# Reshaping a minibinder against a bacterial DUF4406 protein

A histidine on one of the target's helices sits among alanine, methionine and threonine side chains, with loops close by. This patch of a bacterial DUF4406 domain-containing protein is the site addressed by a 63-residue helical minibinder. Every structure here is a prediction, and every outcome is computed from those structures rather than measured.

Target: MSKPVVYIASPYTKGDVAMNTHFQCKTFDTLLTDGKVWPIAPLWSHFQHTVFPRPYADWIAYDQALLPLYDACLRLTAHLPQVGYTQTESSGADGEVETFKRLGKPVFYSVEELYRWVDSRNAG

Starting binder: MEEILKEIYDLIGEIAEIGKDDPFIQMGVIYLLKLVPISAKSEQLAKNLLFIVKETKEKVSKQ

The two are predicted to dock like this:
């Protein structure tokens, strides 16, 4: 089986945007380094907004429209324990999870769960 | 607060020097600088940014 493309769904605007973004980048880096999946995250829309801003709803619609291209969703709490930061609530991330469920695609709530699925998928 | 912000700026400058020939690192420097005004709103936000900048420098230094 080819490597699955896995979408990282985690908080962005709720809580501390800088900490949420840093966490998502760290998660992306970990997944890429481990080499079991191809990570994808909505980080490009954040950069694009800095250069040519548009209404937030446009980014929500854009990110949602691309979800059918991906194989699975990794829904995470933004957690940076060294500084005691935790942000779980995200209506955007929860909306993305519901889209994956509607598409009949798997949703995982930890990297460990995701990797168990990848390993079983490759074994079969 | 002033000491935390000074340390943040000093570290961003170090990252910029390390990555002076790397346009992706230079874009990262611009991103960090945009966070500074937001983080100056409170001591906790400034401490959070200091943590981010320290981790960024460590990662950049390992290149």
């Amino acid at each position: 089986m080819s490597k699955p493309v896995v979408y990282i769904a985690s908080p962005y605007t709720k809580g501390d945007v800088a900490m949420n973004t840093h966490f998502q980048c760290k998660t992306f880096d970990t997944l890429l380094t481990d080499g079991k999946v191809w990570p994808i995250a909505p980080l490009w829309s954040h950069f694009q907004h800095t250069v040519f801003p548009r209404p937030y709803a446009d980014w929500i619609a854009y990110d949602q429209a691309l979800l059918p291209l991906y194989d699975a969703c990794l829904r995470l709490t933004a957690h940076l324990p060294q500084v005691g930061y935790t942000q779980t609530e995200s209506s955007g991330a929860d909306g993305e999870v519901e889209t994956f469920k509607r598409l009949g695609k798997p949703v995982f709530y930890s990297v460990e769960e995701l990797y168990r699925w990848v390993d079983s998928r490759n074994a079969g | 607060m002033e000491e935390i912000l000074k340390e943040i700026y000093d570290l961003i400058g170090e990252i910029a020097e390390i990555g002076k020939d790397d346009p992706f690192i230079q874009m990262g420097v611009i991103y960090l600088l945009k966070l500074v005004p937001i983080s100056a709103k409170s001591e906790q936000l400034a401490k959070n940014l200091l943590f981010i900048v320290k981790e960024t420098k460590e990662k950049v230094s390992k290149q």

The binder presents its second and third helices to the target. Each trial makes replacements in the incumbent, the best binder so far, and is compared with it.

## Trial 1: K34R/N48E/E55R

Binder Lys34 rests on target Thr50, Asn48 hydrogen-bonds to target Asp16 and touches Met19, and Glu55 pairs with target His22 and Lys26. The variant ranks worse, with no reliable pose. Charge repulsion may contribute, since Glu48 would face Asp16 and Arg55 would face Lys26.

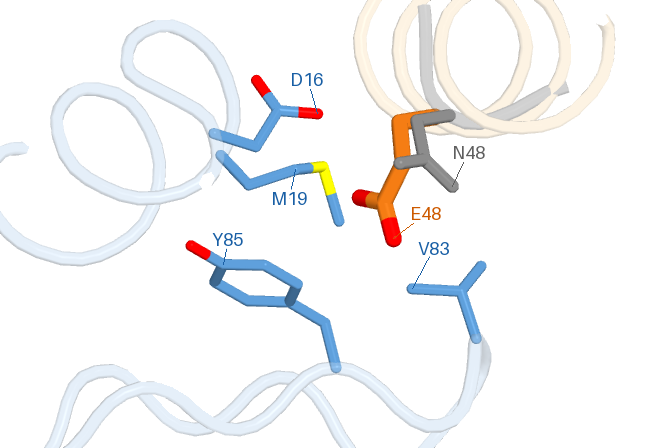
N48E laid onto the earlier pose near target Asp16 and Met19, with the old side chain gray, the new one orange and target residues blue. Only one of the repeated predictions is pictured each time, with dashes for its possible hydrogen bonds; the text counts only contacts that most of the models share.

## Trial 2: N48K/F51A/I52V

Alongside Asn48, binder Phe51 covers target Gln82 and Val83, while Ile52 meets target Ala18, Met19 and His22. Predicted binding is reduced, and the placement is uncertain. Shrinking two hydrophobic side chains could cost packing, though Lys48 may share the blame.

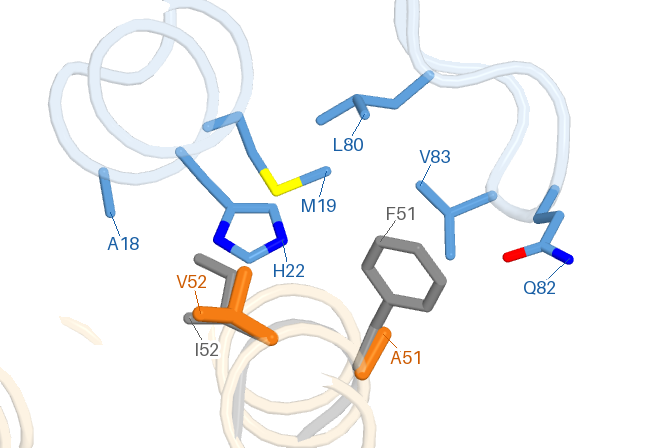
I52V and F51A laid onto the earlier pose near target Ala18, His22 and Val83.

## Trial 3: K34Y

A tyrosine replaces the binder lysine lying against target Thr50. Predicted binding is essentially unchanged. The pose is too uncertain to show what the ring touches, and the starting design stays.

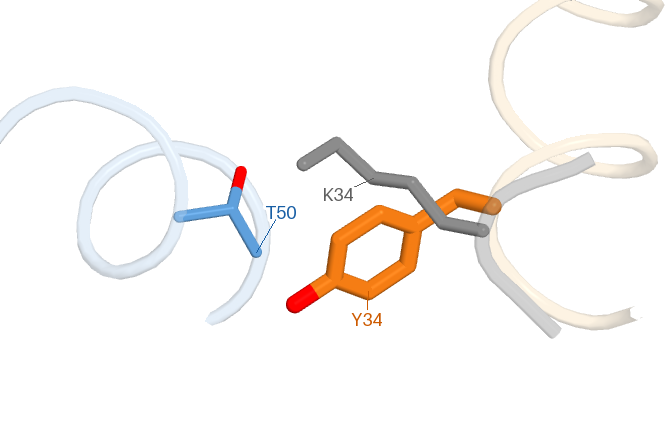
K34Y beside target Thr50.

## Trial 4: L45Y/N48E/E55G

Binder Leu45 grazes target Asp16, while Asn48 and Glu55 bond to target Asp16 and His22. The modelled interaction gets weaker, and no dependable pose emerges. Plausibly, glycine gives up polar contacts and loosens the helix, while Glu48 again confronts an acid.

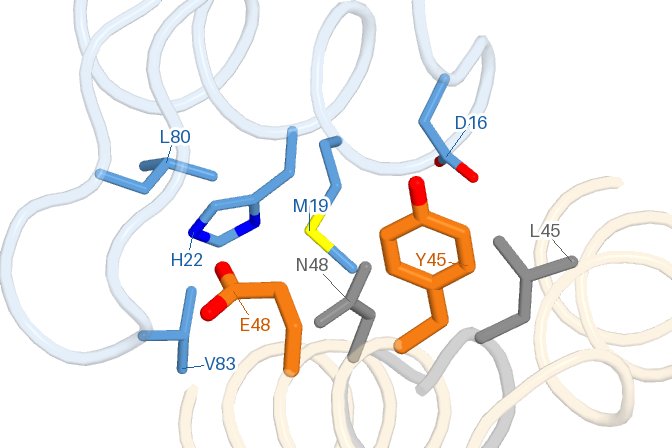
N48E and L45Y near target Asp16 and Met19.

## Trial 5: K59N

Binder Lys59 forms a salt bridge with target Asp29. With asparagine there, the design ranks about the same and is not kept. Asn59 makes no stable contact, but binder Tyr31 and Leu45 settle against target Thr21 and Asp16. The bridge appears dispensable.

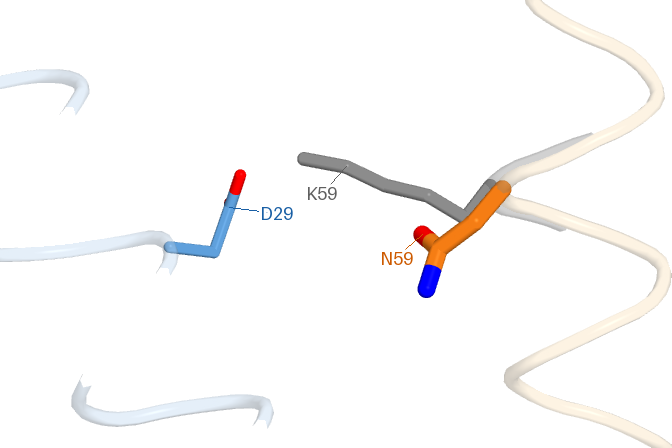
K59N near target Asp29.

## Trial 6: L45K/F51M/I52L

These replace binder residues touching target Asp16, the Gln82–Val83 loop and the helix around Met19, respectively. The prediction is about level, so the incumbent holds. Lys45 only brushes target Gly15 and Asp16, Met51 retains Val83, Leu52 keeps the isoleucine's partners, and binder Tyr31 gains a hydrogen bond to target Thr21. Similarly sized hydrophobic residues seem tolerated at 51 and 52.

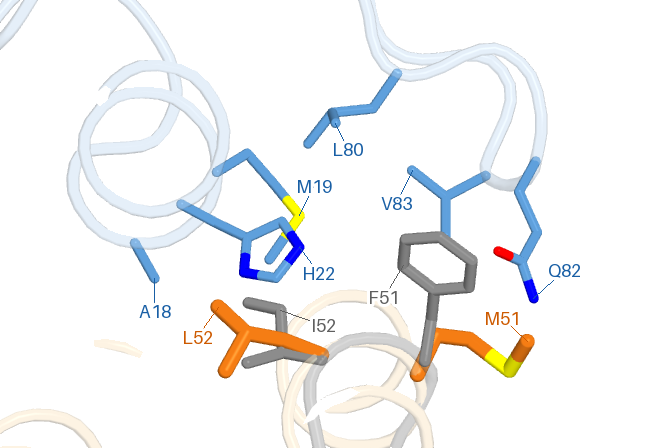
I52L and F51M near target Ala18, His22 and Val83.

## Trial 7: Y31L

Binder Tyr31 lightly touches target Ala18 and Thr21. Leucine comes out behind in the prediction, without a trustworthy pose. The tyrosine's ring or hydroxyl may matter more than its slight contacts suggest.

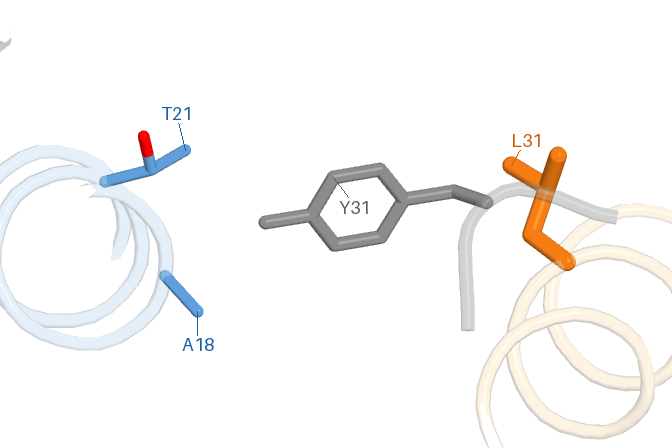
Y31L near target Ala18 and Thr21.

## Trial 8: F51K/E55K/K59Y

The outgoing binder residues pack on target Gln82 and Val83 and form salt bridges with target Lys26 and Asp29. The combination is predicted to diminish binding, and its pose is unresolved. Lysine may suit neither the nonpolar surface facing 51 nor the positive charge facing 55.

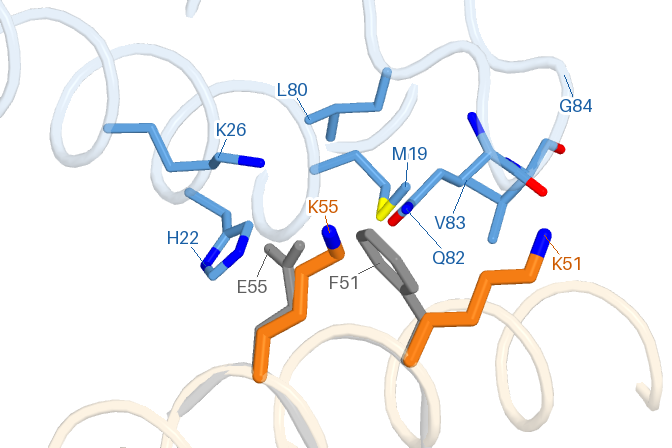
F51K and E55K laid onto the earlier pose near target His22, Lys26 and Val83.

## Trial 9: Y31K/L35N/E55Y

Binder Tyr31 and Leu35 lie by target Ala18, and Glu55 engages target His22 and Lys26. This design ranks worse and cannot be placed with confidence. Lost nonpolar packing and the lost acid are both candidate causes.

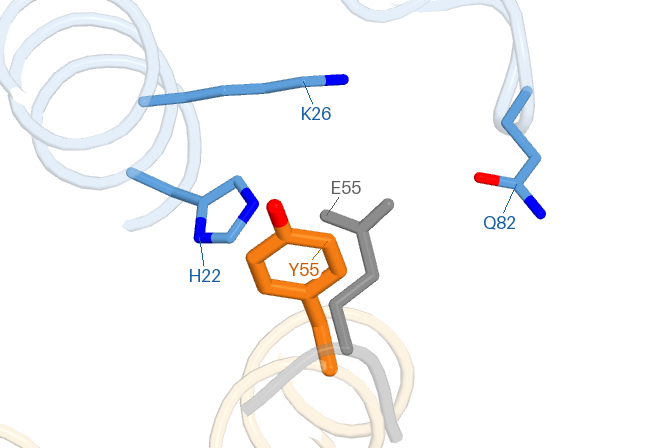
E55Y near target His22 and Lys26.

## Trial 10: F51S

Serine replaces the binder ring that covers target Gln82 and Val83. The modelled interaction weakens, leaving the pose in doubt. This single replacement suggests that position 51 needs nonpolar bulk.

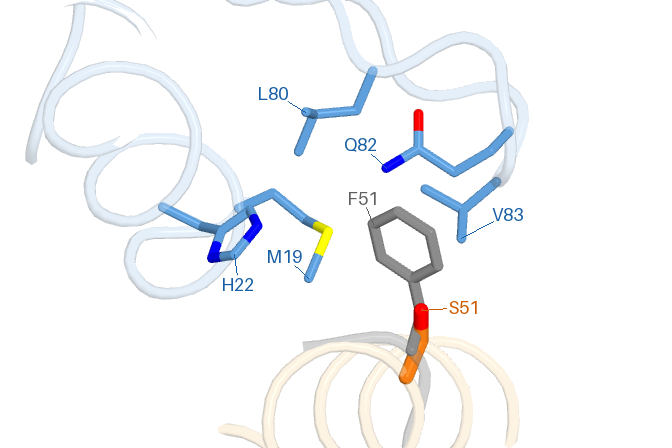
F51S near target Met19, Gln82 and Val83.

## Trial 11: I52V

Binder Ile52, against target Ala18, Met19 and His22, loses one carbon. Predicted binding hardly moves, although the pose is unreliable, and valine is not adopted. The loss in trial 2 therefore probably owes more to the other replacements.

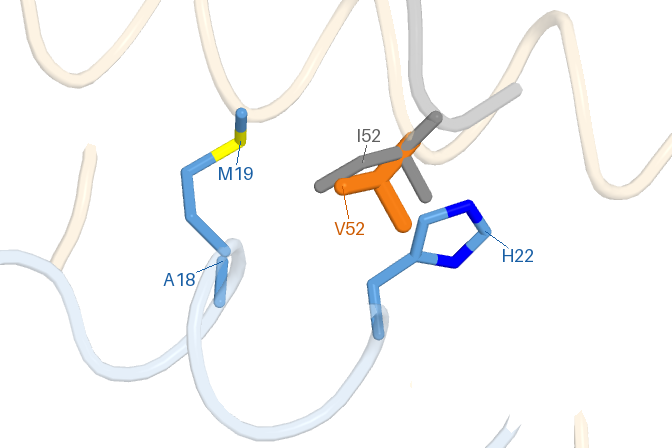
I52V near target Ala18, Met19 and His22.

## Trial 12: F51W

Binder Phe51, on target Gln82 and Val83, becomes tryptophan. The replacement is predicted to boost binding and joins the incumbent. Trp51 keeps both partners and adds target Met19, His22 and Leu80, while binder Leu45 packs against target Asp16. The larger ring apparently spans the gap between the target's helix and loop.

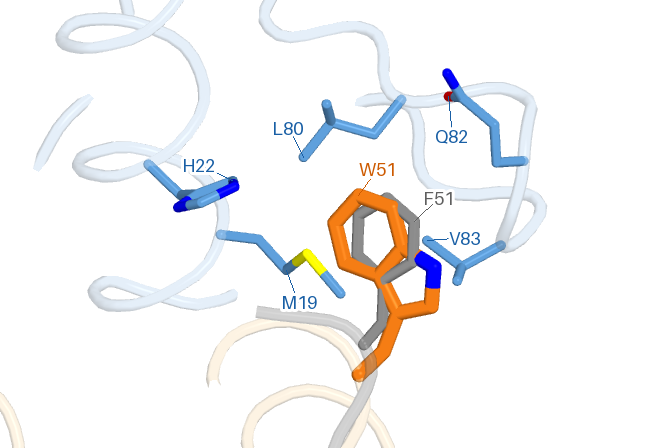
F51W among target Met19, His22, Leu80, Gln82 and Val83.

## Trial 13: M27S

Binder Met27 leans on target Phe47. With serine, predicted binding is reduced. Ser27 scarcely reaches the ring, so the long nonpolar side chain probably supplies useful packing.

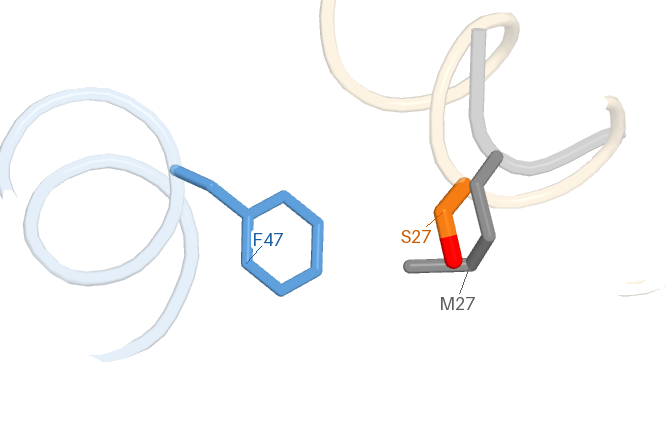
M27S beside target Phe47.

## Trial 14: L45N

Binder Leu45 now sits against target Asp16. Asparagine ranks about level and is set aside. It only skims the aspartate, so its polar amide seems to offer no advantage.

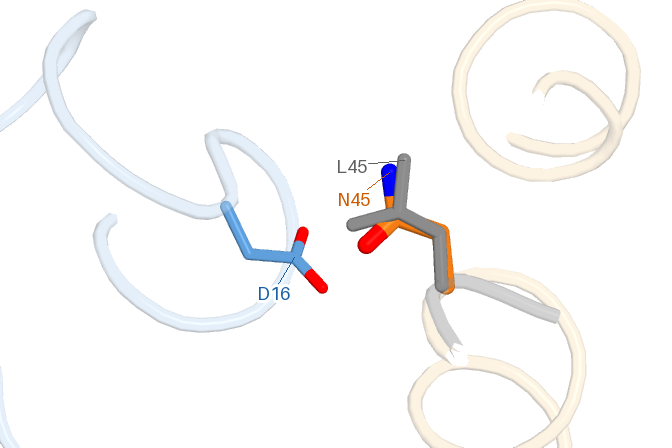
L45N beside target Asp16.

## Trial 15: L45M

The same binder leucine on target Asp16 becomes methionine. The modelled interaction gets stronger, and Met45 is carried forward. Its partner is still Asp16, so the contacts do not explain the gain. A flexible, unbranched chain may simply fit more closely.

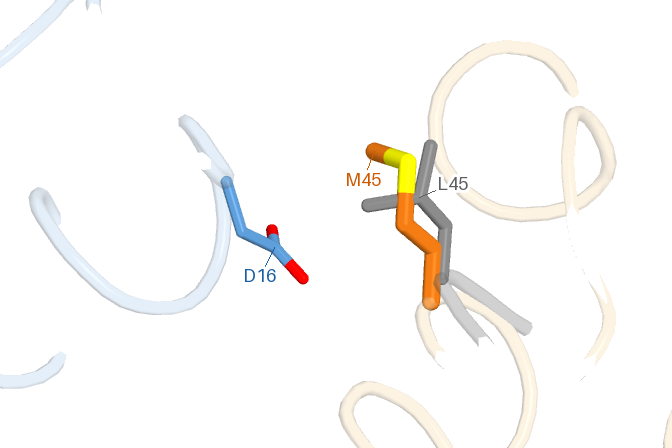
L45M beside target Asp16.

## Trial 16: Y31F/N48H/E55L

Binder Tyr31 grazes target Thr21, Asn48 bonds to target Asp16, and Glu55 pairs with target His22 and Lys26. The variant comes out far behind in the prediction, and the pose shifts. Phe31 packs on Thr21, and His48 keeps the Asp16 bond and Met19 contact while adding target Val83. Leu55 hardly touches His22. Losing the polar contacts at 55 is a plausible cause, but it is not isolated.

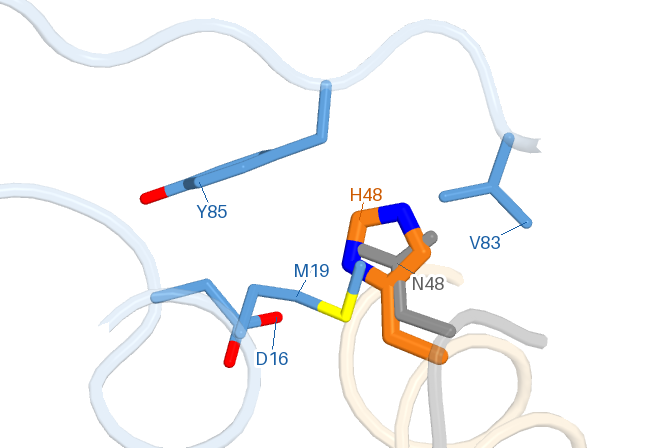
N48H near target Asp16, Met19 and Val83.

## Trial 17: K34Y/I52Y/E55D

Binder Lys34 meets target Thr50, Ile52 covers target Ala18, Met19 and His22, and Glu55 links to His22 and Lys26. Predicted binding is improved, and all three replacements enter the incumbent.

Tyr34 reaches target His49 as well as Thr50, Tyr52 keeps the isoleucine's partners, and Asp55 holds the His22 hydrogen bond without the salt bridge. Binder Ile30 now packs on target Phe47, and Tyr31 hydrogen-bonds to target Thr21. Broader aromatic packing may help, but no replacement earns individual credit, and K34Y alone was neutral in the starting design.

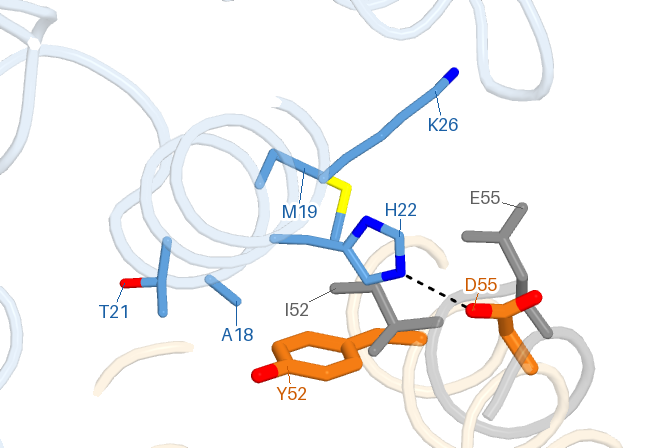
I52Y and E55D near target Ala18, Met19, His22 and Lys26.

## Trial 18: L35Q/I38V/D55E

Binder Leu35 and Ile38 rest on target Ala18 and Val17, and Asp55 bonds to target His22. The result ranks far worse. Gln35 still meets Ala18, but Val38 and Glu55 lack stable contacts, and binder Ile30 leaves target Phe47. Glutamate bonded to His22 in earlier designs, so its failure here may depend on the surrounding replacements.

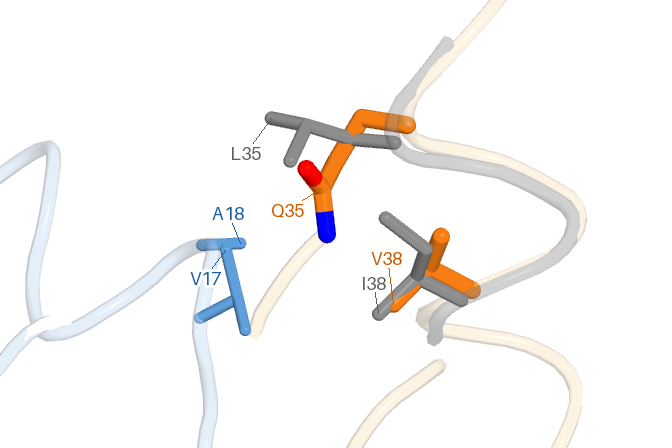
L35Q and I38V near target Val17 and Ala18.

## What the target wants

The best design is that of trial 17, carrying K34Y/L45M/F51W/I52Y/E55D. It ranks far better than the start, with a confidently predicted interface.

Final binder: MEEILKEIYDLIGEIAEIGKDDPFIQMGVIYLLYLVPISAKSEQMAKNLLWYVKDTKEKVSKQ

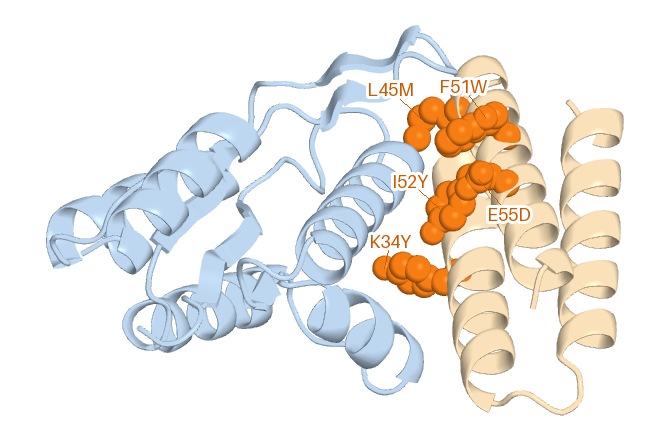
The final complex, with the target pale blue, the binder pale orange and side chains differing from the start as orange spheres.

On the binder's third helix, the predictions favor a large aromatic at 51, with tryptophan spanning target Met19, His22, Leu80, Gln82 and Val83. Position 52 accepts several hydrophobic side chains, including tyrosine, over target Ala18, Met19 and His22. Methionine at 45 and asparagine at 48 suit target Asp16. An acid at 55 that reaches His22 is favored, although the evidence comes from combined replacements. The salt bridges to target Lys26 and Asp29 appear optional.

On the second helix, the predictions favor methionine at 27 against target Phe47 and tyrosine at 31 against target Thr21 and His46. Binder Ile30, Tyr34, Leu35 and Ile38 complete the modelled surface, though none is shown to help on its own.

The predictions disfavor serine at 27 or 51 and leucine at 31. Less certainly, they argue against a charge at 48, a non-acidic residue at 55, and making 35 polar while shortening 38.